# Designing a nanobody against alpha-galactosidase, mutation by mutation

The starting design is a 122-residue nanobody set against alpha-galactosidase from fabids, possibly just one domain of the enzyme. Every structure and binding outcome here is a computed prediction, and none comes from an assay.

Target sequence: MVWAGPLSGSRLAVVLWNRCSVASTITTDWNVLGLKPNTSVSVRDLWLHEDVEGDAVSSFGAEVDPHDCKMFIFTPVATSRAEM

Starting nanobody: QVQLQESGGGLVQPGGSLRLSCSASGSIFSILSMGWYRQALGKQRELVANIYFNGDIEYIDSVKGRFTISRDNAKNMVYLQMNSLKPEDTAVYFCNAKAVSSDGFGEPGSYWGQGTQVTVSS

Modelled complex:
Amino acid sequence: MVWAGPLSGSRLAVVLWNRCSVASTITTDWNVLGLKPNTSVSVRDLWLHEDVEGDAVSSFGAEVDPHDCKMFIFTPVATSRAEM
Amino acid sequence: QVQLQESGGGLVQPGGSLRLSCSASGSIFSILSMGWYRQALGKQRELVANIYFNGDIEYIDSVKGRFTISRDNAKNMVYLQMNSLKPEDTAVYFCNAKAVSSDGFGEPGSYWGQGTQVTVSS
């Protein structure tokens, strides 16, 4: 189960919920979230108070304990579209 | 839950203009994106234009410079100004929104209108 809500500053709050009895990777993608394809986002894990290493593009997932959730803040990363 | 209603379609000569409107109503918590798709007879539905929650805009190449998408967030409206219309633009135009319904469990959903016919014929 995935929840999403816009925040100020063009950020997106995302909750990944594991409703199963075993730990599993809960995933989402930009089509579900309504993000522009190929948008890079930086991800902050609100439970750990840490940034997730690397930017996410097109999809994101995290392992979530049984009957638990994780909350993240997605921040679109500005990119130059110059032919470099 | 969330209902989309298109208007503004019709018959127009090549080179003419039309403006499509779409309103979103119902139990809306937030709108993540809104946009326009089209389906010509015998063809697959294709993206025309989309506007994302952060203001980014996307167009397919064949309409760039001729079509303009815009949004009124206060009214949950999206518009498509179509200029320099060509016979190949003839299609049913569908409004689409990615939205979170206030009735649901907070999951994002994809919502579609019933479509409005645009016909470009000499």

Numbering is sequential along each chain and follows no antibody scheme.

All three CDRs meet the target. In CDR1, F29 lies against target W3, S30 against P6, and L32 against P6 and L33. In CDR2, Y52 covers the target's G34 to P37 loop, D56 touches K36, and F53 sits among P6, S10, R11, L12 and L35. In CDR3, K98 hydrogen-bonds to target N31 and touches G34, F105 and E107 meet M1, and P108 rests on V32.

Each variant mutates the template, meaning the best design so far, and is compared with it.

## 1. V100I

V100I, in CDR3, appears beneficial to predicted binding. Valine only grazes target W3 and A4, while isoleucine, one carbon longer, settles against A4 and probably fills that nonpolar space better.

Other contacts shift too, and may contribute. Binder F53 gains a backbone-to-backbone hydrogen bond with target G34, S33 reaches G34, and E58 reaches K36, while L32 lets go of P6 and Y52 of G34. This variant becomes the template.

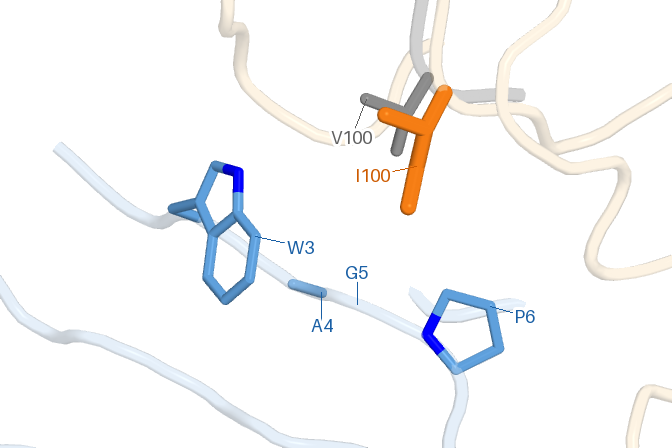
V100I beside target W3, A4, G5 and P6, with the old side chain gray, the new one orange and target residues blue. Throughout, dashed lines are the polar contacts of just the one model drawn; the discussion ignores those that don't recur across predictions.

## 2. I57V

Versus the template, I57V in CDR2 is predicted to bind far worse. The isoleucine has no steady contact with the target, yet with valine the complex cannot be placed reliably. The contacts do not explain this, though the longer side chain might support CDR2 from within the nanobody. I57 stays.

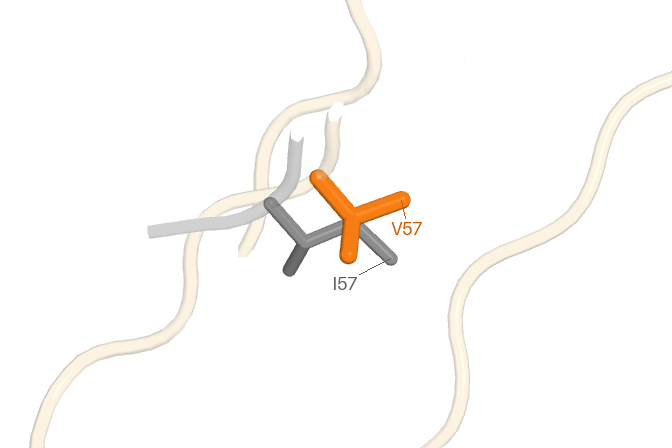
I57V, with no target residue near enough to be drawn.

## 3. N54F

With N54F in CDR2, the nanobody is expected to bind much more tightly. Asparagine only skims target S10, P76 and T79. Phenylalanine makes firm contact with S10, L35, T39, V41 and P76, a largely nonpolar patch that plausibly suits a ring much better than a small polar amide.

Binder D56 also picks up target K36, while F53 loses S10 and P108 loses W3. The mutation is carried forward.

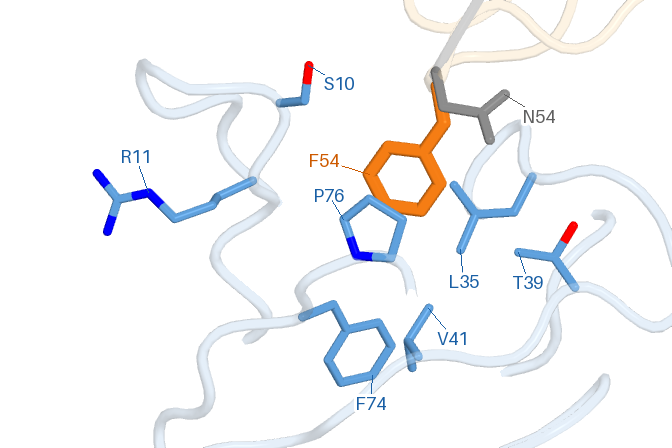
N54F among target S10, R11, L35, T39, V41, F74 and P76.

## 4. F53G

After F53G in CDR2, the nanobody shows a predicted loss in affinity. Glycine keeps the backbone hydrogen bond to target G34 but gives up the ring's contacts with P6, R11, L12 and L35.

Binder F54 picks up R11 and L12, and F29 meets W3, but K98 loses target N31 and G106 loses its backbone hydrogen bond to A4. Apparently the neighbors cannot make up for the missing ring, and F53 stays.

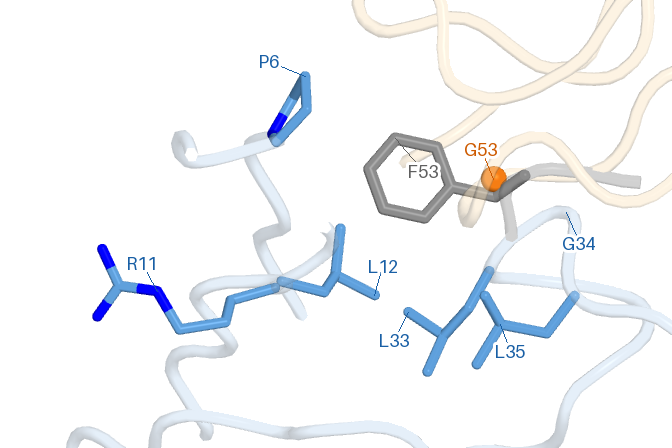
F53G near target P6, R11, L12, L33, G34 and L35.

## 5. S33T

S33T, in CDR1, appears detrimental to predicted binding. Serine and threonine both lie against target G34, but with threonine, binder K98 loses its own contact there. A glycine lets partners come very close to the backbone, so the added methyl group may crowd this spot. The template keeps serine.

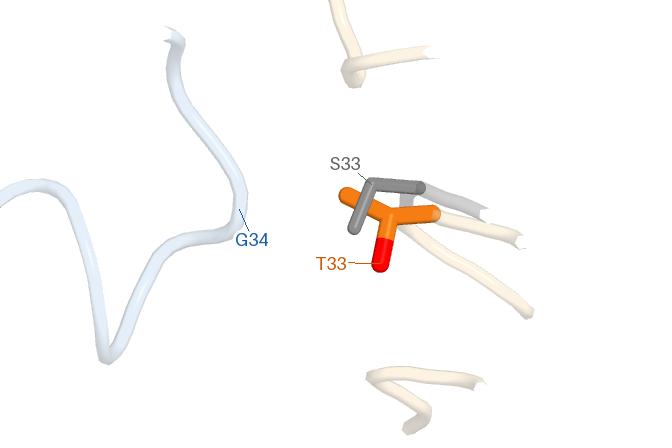
S33T next to target G34.

## 6. E107M

Compared with the template, E107M in CDR3 is predicted to bind about equally well. Glutamate and methionine both rest against target M1, so the negative charge seems unimportant and a greasier chain adds nothing evident. The mutation is not kept.

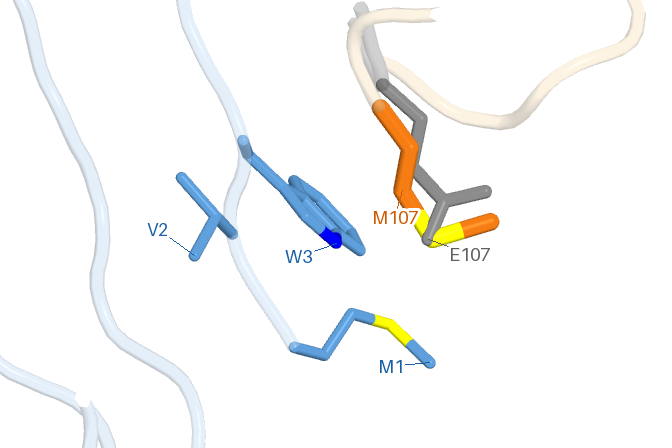
E107M beside target M1, V2 and W3.

## 7. F53L

With F53L in CDR2, the nanobody is expected to bind more loosely. Leucine preserves the contacts with target P6, L12 and L35 and the backbone bond to G34, but misses R11. Binder F54 takes up R11 and loses T39 and V41.

Hydrophobicity alone seems insufficient here. The larger, flat ring may both fill this site and hold its neighbor in place. F53 is retained.

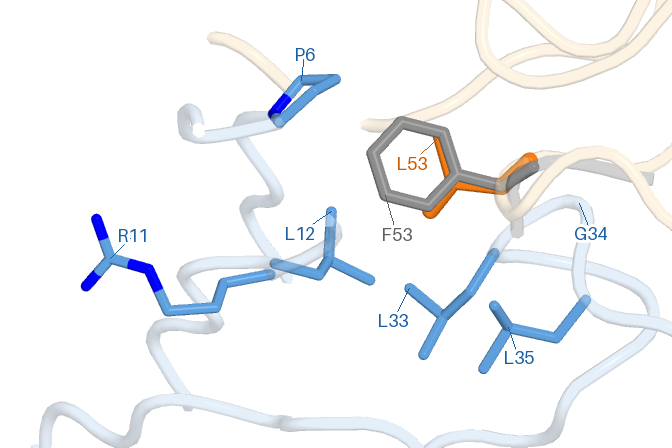
F53L near target P6, R11, L12, L33, G34 and L35.

## 8. Y52S

Y52S, in CDR2, brings a large predicted loss in affinity. Tyrosine lies along target L35, K36 and P37, whereas the serine variant yields no trustworthy binding pose. There are no new contacts to compare, but serine is presumably too small to cover that loop. The template is unchanged.

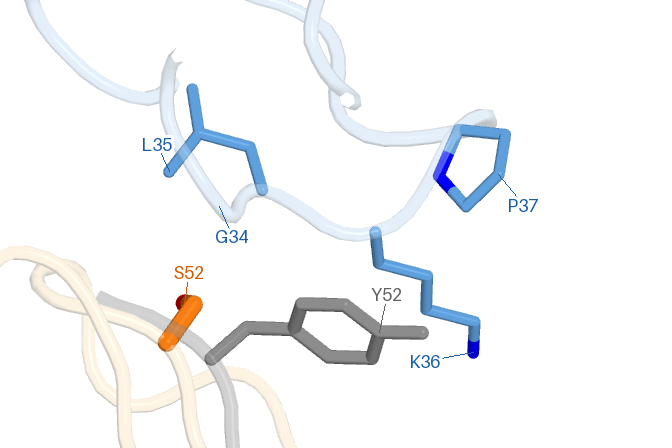
Y52S by target G34, L35, K36 and P37.

## 9. Y52W

Y52W appears inconsequential for predicted binding. Tryptophan covers target L35, K36 and P37 as tyrosine does and adds G34, while binder K98 gains a hydrogen bond to target N31. These extras bring no clear benefit, which suggests that either large aromatic covers the loop adequately and that tyrosine's hydroxyl is dispensable. Y52 stays.

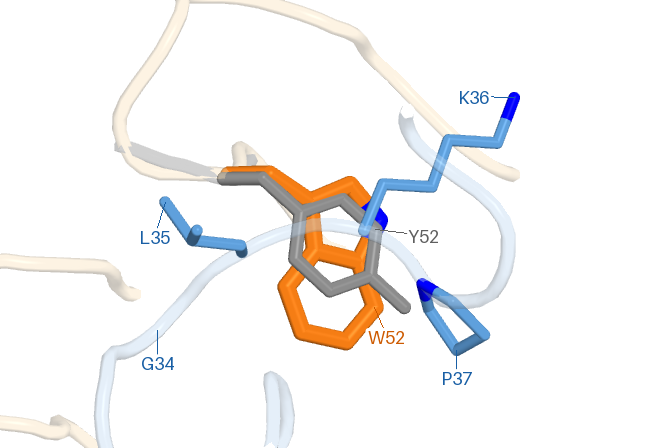
Y52W by target G34, L35, K36 and P37.

## 10. F54G

Against the template, F54G in CDR2 is predicted to bind worse. The ring's contacts with target S10, L35, T39, V41 and P76 shrink to a faint touch on S10. Binder F53 regains S10 and P108 regains W3, while D56 loses K36 and E107 loses M1.

Both asparagine and glycine leave this patch mostly uncovered, supporting the idea that filling it is what helps. F54 remains.

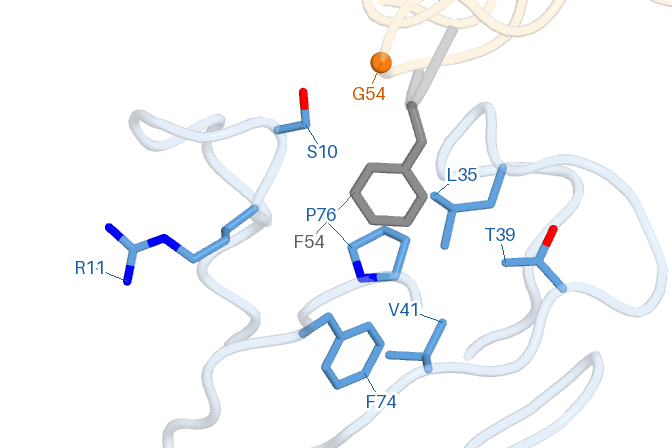
F54G among target S10, R11, L35, T39, V41, F74 and P76.

## 11. I57L

With I57L in CDR2, the nanobody is expected to bind much as before. Isoleucine only brushes target K36, and the leucine variant hydrogen-bonds to K36 through its backbone, with no net gain. Since leucine is tolerated and valine is not, side-chain size may matter more here than branching. The template keeps I57.

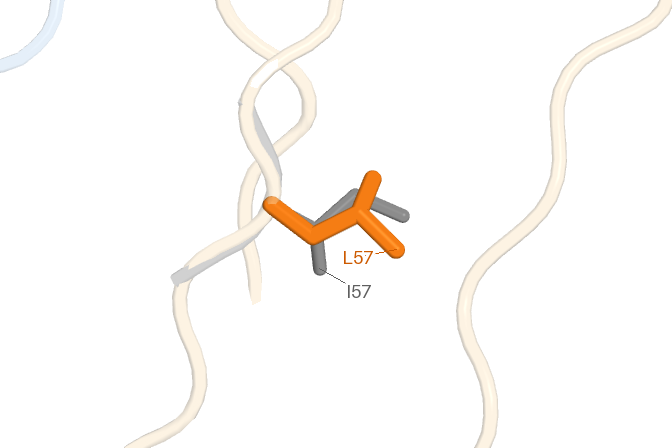
I57L, with no target residue within drawing range.

## 12. Y52H

After Y52H in CDR2, predicted affinity falls far below the template's. Histidine still touches target L35 and K36 and adds a hydrogen bond to the K36 backbone, but it loses P37. Binder F54 gains target R11.

Tyrosine and tryptophan both reach P37, and prolines stack well against broad aromatic rings. A smaller, more polar ring seems a poor substitute even with a hydrogen bond, so the mutation is dropped.

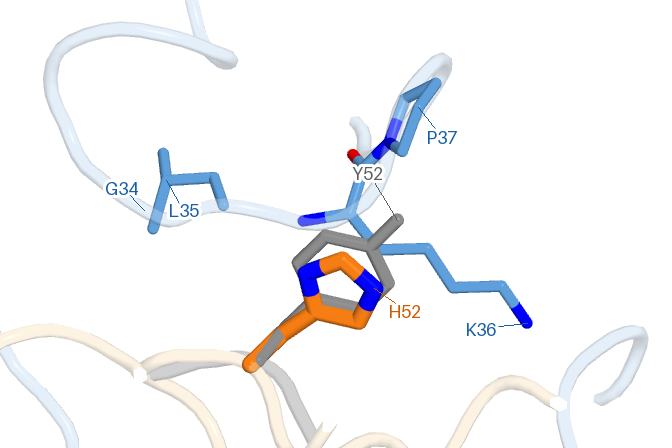
Y52H by target G34, L35, K36 and P37.

## 13. F53R

F53R, in CDR2, appears strongly detrimental to predicted binding. Arginine keeps target L35 and the backbone bond to G34 but loses P6, R11 and L12. This costs more than glycine or leucine does, perhaps because it brings a positive charge into a mostly nonpolar site beside the target's own R11. F53 stays.

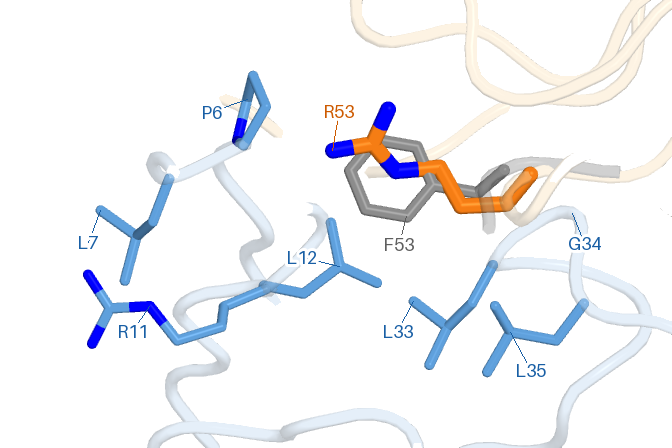
F53R near target P6, L7, R11, L12, L33, G34 and L35.

## 14. E107Y

Relative to the template, E107Y in CDR3 is predicted to bind worse. Tyrosine keeps glutamate's contact with target M1 and adds V2, so the contacts do not account for the decline. With methionine tolerated, one guess is that a flexible chain fits here more easily than a rigid ring. E107 is retained.

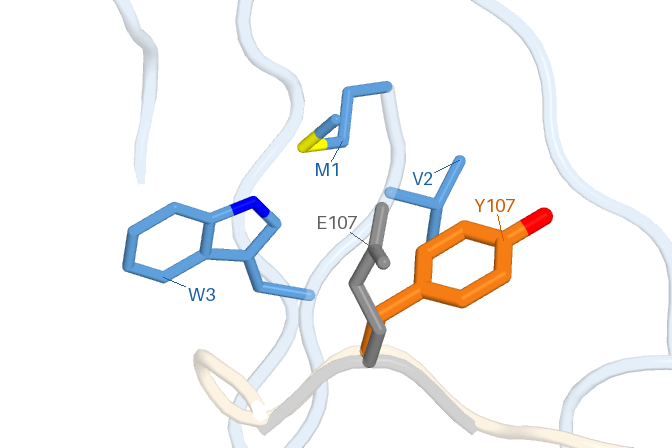
E107Y beside target M1, V2 and W3.

## 15. F105W

With F105W in CDR3, the nanobody is expected to bind more tightly. In the template, phenylalanine makes only glancing contact with target W3. Tryptophan lies against A4, G5, L7, A13, V15 and M71, all on the target's strands.

These small and nonpolar residues offer a surface that a broad indole ring can cover, which likely explains the gain. This variant becomes the template.

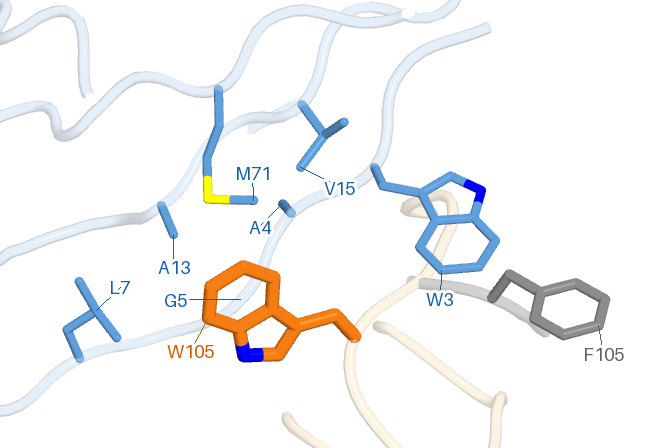
F105W with target W3, A4, G5, L7, A13, V15 and M71, the old binder superimposed on the new pose.

## 16. Y52H

On the template carrying W105, Y52H brings a large predicted loss in affinity. As before, histidine touches target L35 and K36 and hydrogen-bonds to the K36 backbone, but lacks tyrosine's contact with P37.

Binder W105 also loses target A4, G5 and L7, suggesting that a change in CDR2 can disturb how CDR3 sits. Y52 stays.

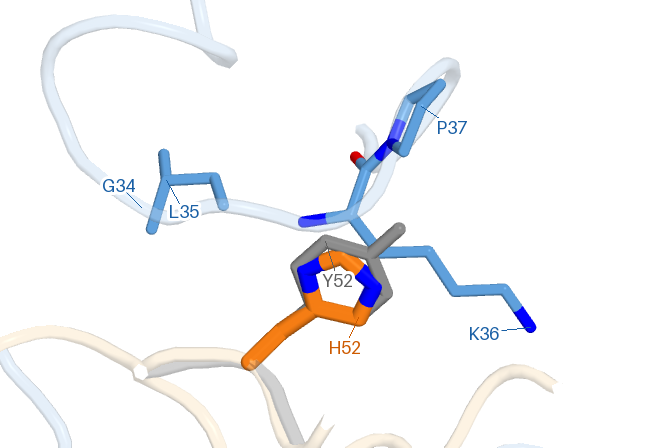
Y52H by target G34, L35, K36 and P37.

## 17. L32F

L32F, in CDR1, appears detrimental to predicted binding. Phenylalanine keeps leucine's contacts with target P6 and L33 and adds A4 and L12, while binder F54 gains R11. However, W105 loses target A4, G5 and L7.

The bigger side chain may compete with the tryptophan for space around A4, costing more than it adds. The template keeps leucine.

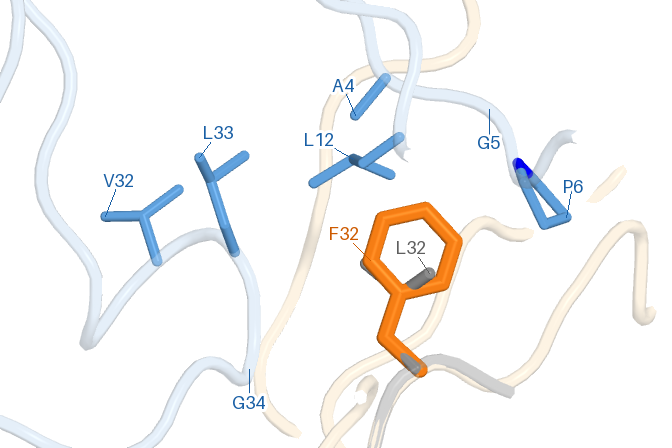
L32F among target A4, G5, P6, L12, V32, L33 and G34.

## 18. W105S

Versus the template, W105S in CDR3 is predicted to bind worse. Serine gives up target A4, G5, L7, A13, V15 and M71, and only grazes M1 and W3. Binder E58 also loses target K36. Neither serine nor phenylalanine engages the strand surface as tryptophan does, pointing to the indole's size as the useful feature. W105 remains.

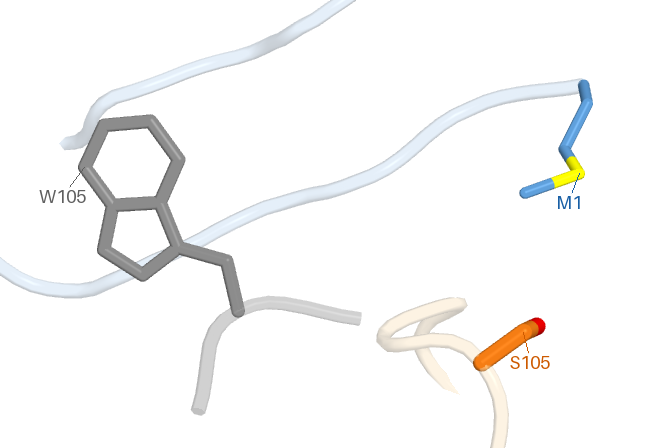
W105S with target M1, the old binder superimposed on the new pose.

## 19. E58D

With E58D in CDR2, the nanobody is expected to bind about as well as before. Both acids touch target K36, and aspartate also forms a salt bridge with it, while binder F54 loses target T39. Salt bridges near solvent often add little, which may be the case here. The mutation is not carried forward.

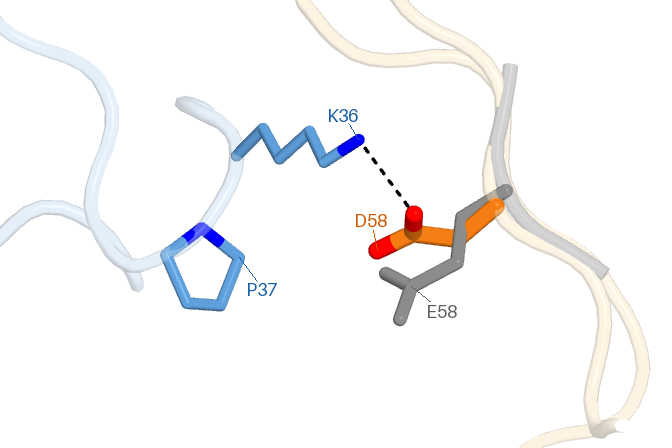
E58D beside target K36 and P37.

## The final design and what this target wants

The best design combines V100I, N54F and F105W. It is predicted to bind far better than the start, and its interface is modelled with confidence.

Final nanobody: QVQLQESGGGLVQPGGSLRLSCSASGSIFSILSMGWYRQALGKQRELVANIYFFGDIEYIDSVKGRFTISRDNAKNMVYLQMNSLKPEDTAVYFCNAKAISSDGWGEPGSYWGQGTQVTVSS

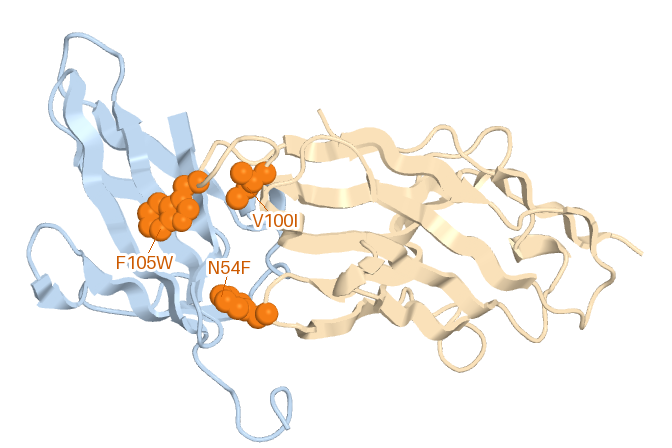
The whole final complex, with the target pale blue, the binder pale orange and the side chains that differ from the start as orange spheres.

The predictions favor an interface carried by large aromatics. In CDR2, position 52 needs tyrosine or tryptophan along the target's L35 to P37 loop. Position 53 prefers phenylalanine against target P6, R11, L12 and L35, with its backbone bonded to G34. Position 54 does best with phenylalanine on the patch around target L35, T39, V41 and P76. In CDR3, tryptophan at 105 covers the nonpolar strand surface, and isoleucine at 100 meets target A4.

Around these anchors, the predictions favor restraint: leucine at binder position 32, serine at 33, isoleucine or leucine at 57, either acid at 58, and glutamate or methionine at 107. They argue against shrinking the aromatics, placing a positive charge at 53, shortening 57 to valine, or adding bulk at 32, 33 or 107. An extra hydrogen bond or salt bridge does not in itself improve predicted binding here, whereas covering an unused nonpolar patch does, provided the existing anchors stay seated.